# Side-chain substitutions in a nanobody directed at an exposed strand

An exposed strand poses a mixed chemical problem: its backbone needs hydrogen-bond partners, its nonpolar side chains need cover, and nearby charges must be compensated if buried. The site studied here belonged to an AMP-binding enzyme C-terminal domain-containing protein from Paenibacillaceae. However plausible they appear, all structures and binding effects below were computed, not measured.

Target sequence: MMVIDSAVIGLSLPCEGERLVACVVLRDGGSLDLAQLQAFCEPSLARYKWPTQLFILDSLPRTVVDKVDKKQLRKQLFNLIPKS

Starting nanobody: QVQLVESGGGLVQAGGSLRLSCAVSGRTSGVSIYGWFRQAPGKEREFVAGIRVSSGKTYVADSAKGRFTISRDNAKNSVYLQMDSLKPEDTALYYCAAASRLVRYGGRPTLLVDYWGQGTQVTVSS

Predicted structure:
């Protein structure tokens, strides 16, 4: 299995609404691009539910109870998204 | 908690070289990657290069591949950016960065930076 951890978050962008973003941790040597991720979503999800951006991270931030810290993840990723 | 102080910037002719240094101090236990970013006037700060503390593995932005080399000296607690074959487009304020996570976006590596330096100016004249 190539994916060892994942999360999906919504990012609210000025004047653009909300983007659905996938955050994925891969096994060393693994690869995944957005088209591959969306192909995986096609049989199970309506298109408006597909992530439109993909970040590959080496780890996900966690709370003290070992849940993905989505608030920290949103803060960290907000500045990486192109604003054009 | 982590302090980063850059040096080595300056004015250089196109085709020339500079070596930037970043002195690292403070409590570094959460830092897994050091790196360099740059910001040209009117542009957003962009990733240049990074080095993983544990393995020494390096990551270099496409715009700098073959020209810039990141390295680290554990004994001196310092991170370096060797910049060769400089172009006017390399003119920017260069920042040292410390991070706990690497991220790839659109296939391009960058860092989720926890600590920034103040920056050192590099100006490349034609």
């Amino acid at each position: 299995m190539m994916v060892i951890d994942s999360a999906v978050i919504g990012l609210s962008l000025p004047c653009e609404g909300e983007r659905l973003v996938a955050c994925v941790v891969l096994r060393d040597g693994g690869s995944l691009d957005l088209a591959q991720l969306q192909a995986f979503c096609e049989p199970s999800l309506a298109r408006y539910k597909w992530p439109t951006q993909l970040f590959i991270l080496d780890s996900l931030p966690r709370t003290v109870v070992d849940k993905v810290d989505k608030k920290q993840l949103r803060k960290q990723l907000f500045n990486l998204i192109p604003k054009s | 908690q982590v302090q980063l102080v850059e040096s080595g910037g300056g004015l250089v002719q196109a085709g020339g070289s500079l070596r930037l240094s970043c002195a690292v101090s403070g409590r570094t236990s959460g830092v897994s990657i050091y790196g360099w970013f740059r910001q040209a006037p009117g542009k957003e700060r962009e990733f240049v290069a990074g080095i993983r503390v544990s393995s020494g593995k390096t990551y270099v932005a496409d715009s700098a591949k073959g020209r810039f080399t990141i390295s680290r000296d554990n004994a001196k607690n310092s991170v370096y950016l060797q910049m060769d074959s400089l172009k006017p487009e390399d003119t920017a304020l260069y920042y040292c960065a410390a991070a706990s996570r690497l991220v790839r976006y659109g296939g391009r590596p960058t860092l989720l930076v926890d600590y920034w330096g103040q920056g050192t100016q590099v100006t490349v004249s034609s």

Numbering is sequential along each chain. Substituted positions belong to the binder, and each design was compared with the parent sequence, the best found up to that point.

## 1. Positions 102, 104 and 105

Three CDR3 substitutions were combined: L to N at position 102, R to F at 104 and Y to S at 105. L102 and R104 had made backbone hydrogen bonds with target D58 and I56, respectively, while Y105 hydrogen-bonded to target Q53 and lay against Q53, F55 and P82. So edited, the binder was predicted to bind far less strongly. No reliable pose emerged, and no single substitution could be blamed.

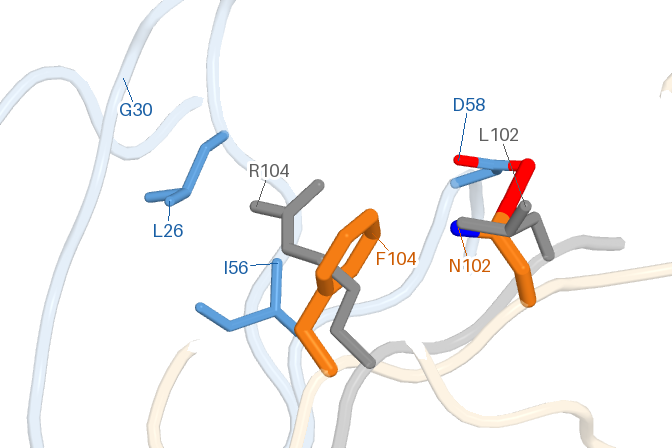
L to N at 102 and R to F at 104 near target I56 and D58, with old side chains gray, new ones orange and target residues blue. The close-ups each come from a single predicted structure, whose polar contacts are dashed; a bond that most other predictions lack is treated as absent in the text.

## 2. Positions 52 and 114

R to Y at position 52 (CDR2) accompanied D to Y at 114 (CDR3). R52 had formed a salt bridge with target D58, and D114 grazed target Q76. The predicted result was a large loss of binding. The binder could not be placed reliably; lost charge or added bulk may have been responsible.

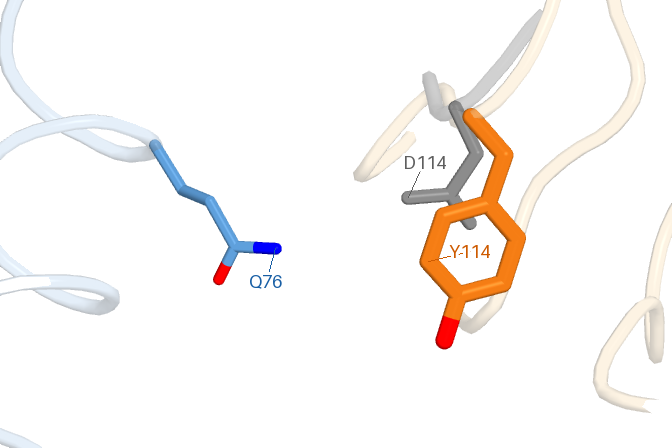
D to Y at 114 beside target Q76, superposed on the parent's pose.

## 3. Positions 33, 104 and 105

This design combined I to V at position 33 (CDR1), R to K at 104 and Y to L at 105. I33 had brushed target D58, R104 paired with target I56, and Y105 contacted target Q53, F55 and P82. Predicted binding went down sharply. No dependable complex was obtained, although charge at 104 and hydrophobicity at 105 were preserved.

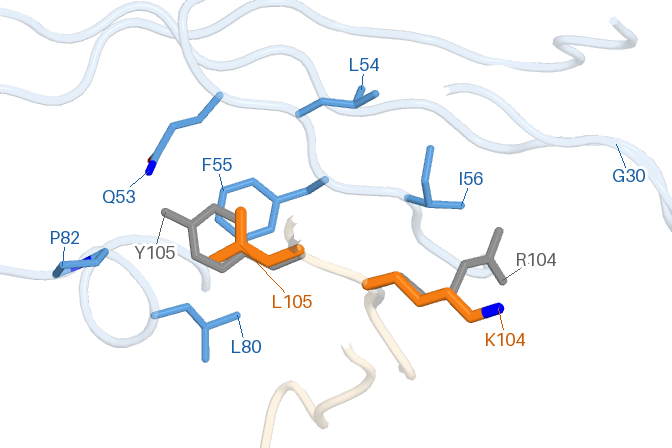
R to K at 104 and Y to L at 105 near target Q53, F55 and I56.

## 4. Positions 52 and 104

The binder was changed by R to N at position 52 and R to F at 104, previously partners of target D58 and I56. What followed for predicted binding was impairment. Two positive charges were removed, but without a credible pose the cause remained uncertain.

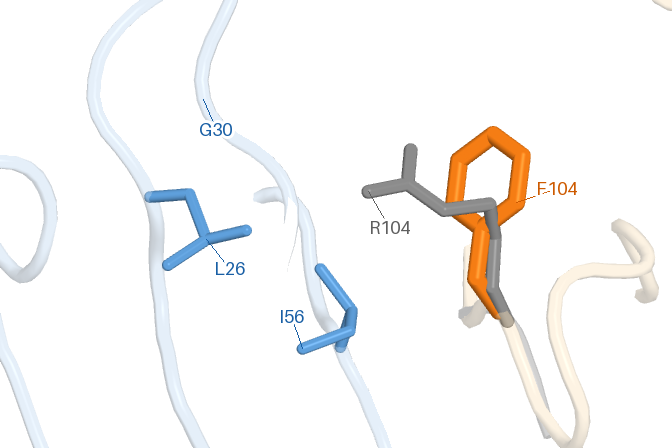
R to F at 104 near target L26, G30 and I56.

## 5. Position 102

L to Y at position 102 altered a residue whose backbone bonded to target D58. In summary, the prediction was a severe setback. No trustworthy pose remained. Tyrosine offers the same backbone groups, so its ring perhaps disturbed the loop conformation that presented them.

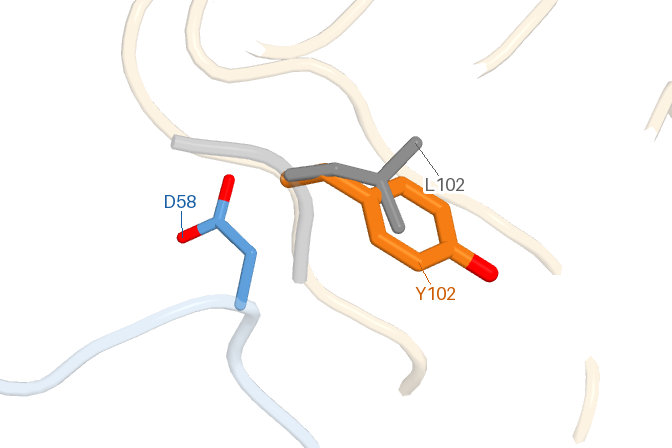
L to Y at 102 beside target D58.

## 6. Position 100

S to A at position 100 replaced a CDR3 residue that scarcely reached target D58. It yielded a binder predicted to grip more firmly, which became the parent sequence. A100 made no persistent contact, but binder R101 gained a hydrogen bond to the target S59 backbone, and binder D114 gained one to target Q76. Removing the hydroxyl may have let the loop settle more favorably.

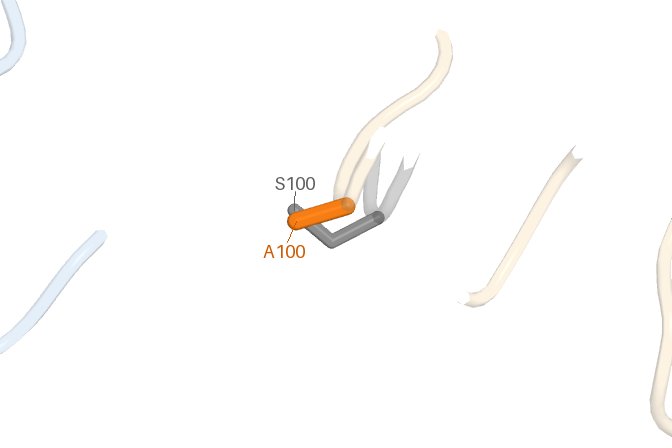
S to A at 100, with no target residue near enough to draw.

## 7. Position 106

G to D at position 106 changed a CDR3 residue lacking stable target contact. The design was predicted to bind about as strongly and was not retained. D106 found no partner, and binder Y105 lost its contacts with target Q53, suggesting that these contributed little.

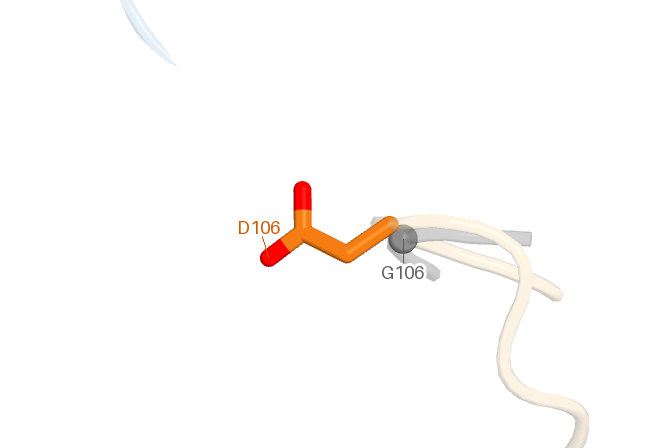
G to D at 106, with no target residue in range.

## 8. Positions 101 and 105

R to H at position 101 was paired with Y to D at 105. R101 had hydrogen-bonded to target S59 and rested on P61; Y105 contacted target Q53 and F55. A large loss of binding was predicted. The pose became indeterminate. A carboxylate beside target F55 was plausibly unfavorable, though its effect was not isolated.

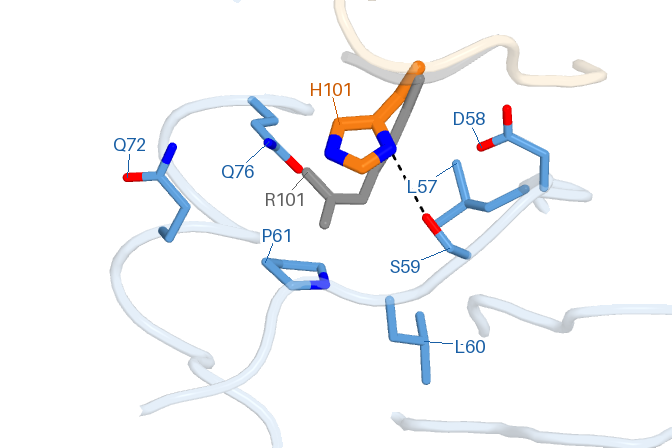
R to H at 101 near target S59 and P61.

## 9. Positions 101, 102 and 105

The substitutions were R to Q at position 101, L to H at 102 and Y to V at 105. The original residues had engaged target S59 and P61, D58, and Q53 and F55, respectively. Predicted binding went down.

Q101 lay against target L57 and D58 and bonded to the backbone of D58 and S59. H102 still bonded to target D58 but lost the backbone-to-backbone pairing, V105 touched only target F55, and binder D114 released target Q76. Together, these shifts suggested a less well-seated loop.

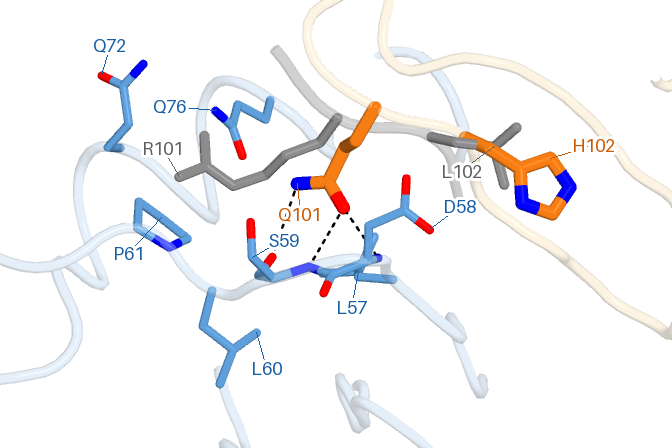
R to Q at 101 and L to H at 102 near target L57, D58 and S59.

## 10. Position 53

The binder received V to A at position 53, a CDR2 site without lasting target contact. No net effect was predicted, and the parent sequence stood. A53 likewise stayed clear of the target, consistent with a peripheral role.

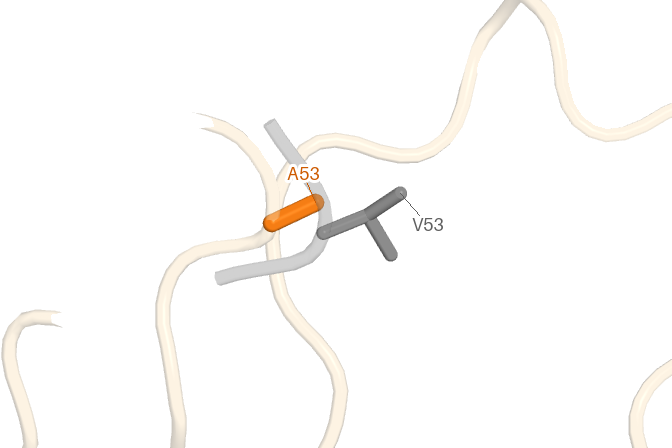
V to A at 53, with no target residue nearby.

## 11. Position 105

Y to G at position 105 removed the side chain contacting target Q53 and F55. The prediction amounted to a setback. G105 only skimmed target L54 and F55, and binder D114 lost its bond to target Q76. The ring probably both covered F55 and steadied the loop.

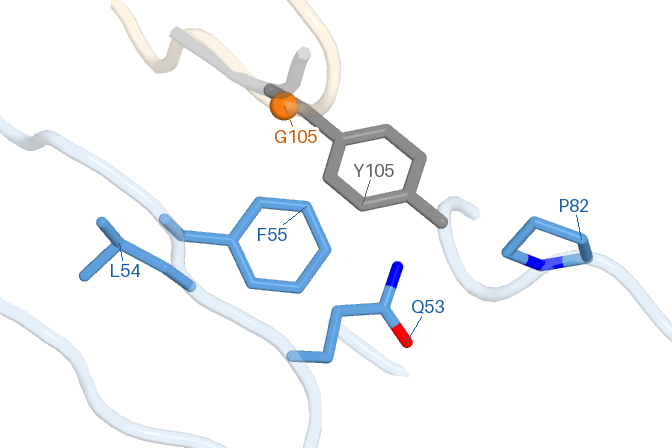
Y to G at 105 near target Q53, L54 and F55.

## 12. Positions 52, 53 and 110

R to K at position 52, V to A at 53 and T to N at 110 were combined. R52 had paired with target D58, binder V53 had no regular partner, and T110 rested on target L80. This yielded a binder predicted to grip about as firmly, which was not carried forward. K52 preserved the salt bridge, while N110 hardly reached target L80, implying that this packing was of modest importance.

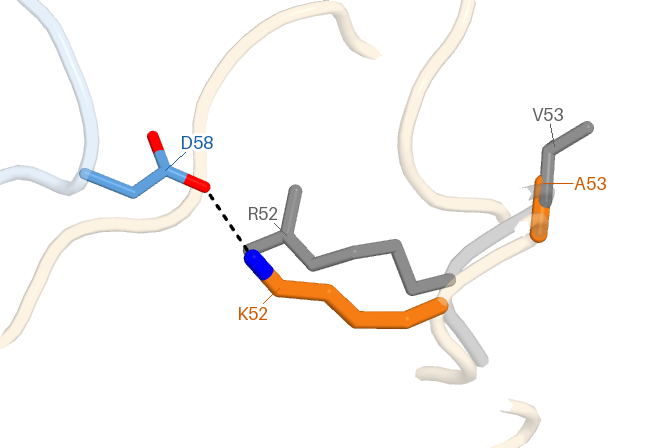
R to K at 52 and V to A at 53, with target D58.

## 13. Positions 101 and 104

R to Y at position 101 and R to L at 104 replaced the partners of target S59 and P61, and of target I56. The binder was predicted to bind far less strongly. No convincing pose was found. Every design altering R104 had fared poorly, but none altered it alone.

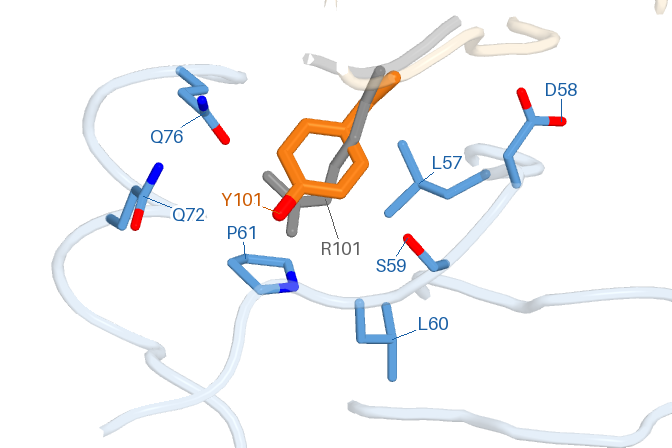
R to Y at 101 near target S59 and P61.

## 14. Positions 55, 106 and 109

S to N at position 55 (CDR2) joined G to D at 106 and P to I at 109. None of the original residues had contacted the target consistently. The predicted result was an improvement in binding, and all three entered the parent sequence. D106 now hydrogen-bonded to target Q53, while N55 and I109 remained unengaged. Since D106 alone had been neutral, its companions presumably mattered, perhaps because removing proline let the loop rearrange.

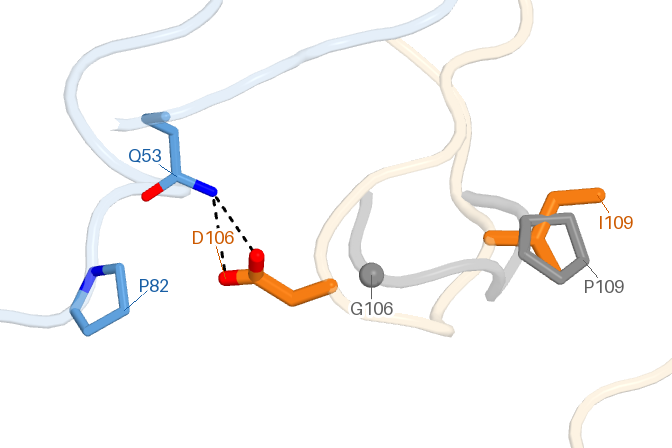
G to D at 106 and P to I at 109 near target Q53 and P82.

## 15. Positions 33 and 52

I to H at position 33 was combined with R to V at 52. I33 had grazed target D58, with which R52 formed a salt bridge. Predicted binding went up, and this design became the parent sequence. H33 hydrogen-bonded to target D58, whereas V52 made no sustained contact. Histidine apparently took over as the carboxylate's partner, although the two contributions were not separated.

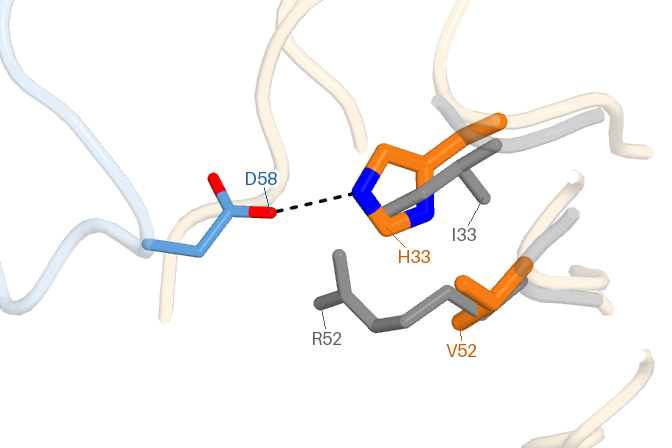
I to H at 33 and R to V at 52 beside target D58.

## 16. Position 31

The binder was changed by V to T at position 31, a CDR1 site without persistent target contact. No net effect on binding was predicted, and the substitution was not kept. T31 also found no partner; binder L112 lost contact with target L80 at no evident cost.

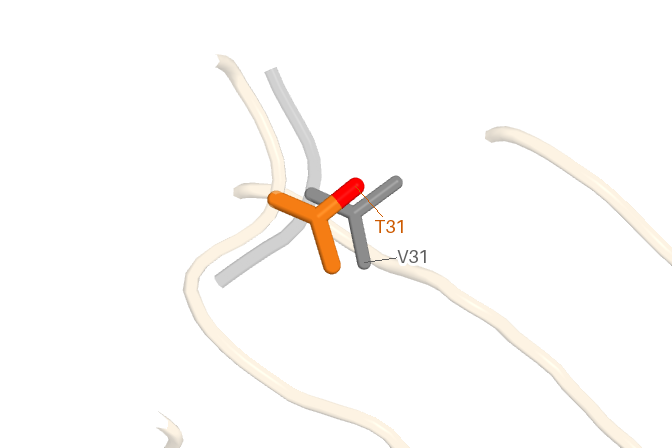
V to T at 31, with no target residue close by.

## What the predictions favored

Design 15 was the best overall, predicted to bind far better than the starting nanobody. It carried the new residues H33, V52, N55, A100, D106 and I109.

Final sequence: QVQLVESGGGLVQAGGSLRLSCAVSGRTSGVSHYGWFRQAPGKEREFVAGIVVSNGKTYVADSAKGRFTISRDNAKNSVYLQMDSLKPEDTALYYCAAAARLVRYDGRITLLVDYWGQGTQVTVSS

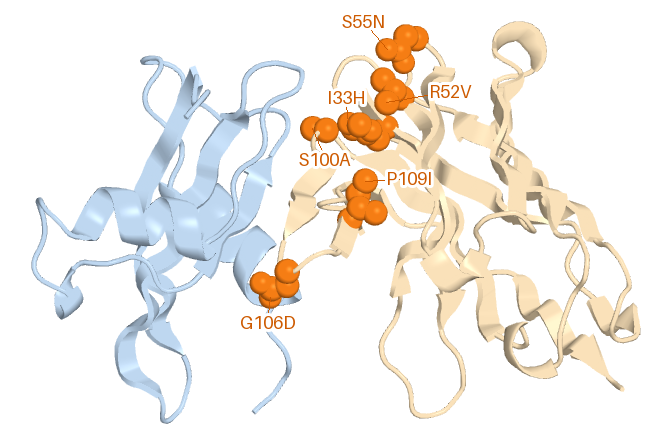
The final complex, with the target pale blue, the binder pale orange and substituted side chains as orange spheres.

CDR3 carried most of the modelled interface. Binder L102 and R104 paired through their backbones with target D58 and I56. Nonpolar cover came from binder V103 on target F55 and L57, Y105 on target F55 and L80, and L112 on target Q76, L77 and L80, with T110 also on L80. Binder R101 and D114 supplied hydrogen bonds to target S59 and Q76.

The predictions favored retaining this core, with leucine at 102, a large aromatic residue at 105, alanine at 100 and, on less direct evidence, arginine at 101 and 104. Target D58 appeared to need a hydrogen-bond donor, such as histidine at 33 alongside valine at 52, but not necessarily a salt bridge. They disfavored tyrosine at 102, glycine at 105 and simultaneous substitutions within the strand-binding segment from 101 to 105.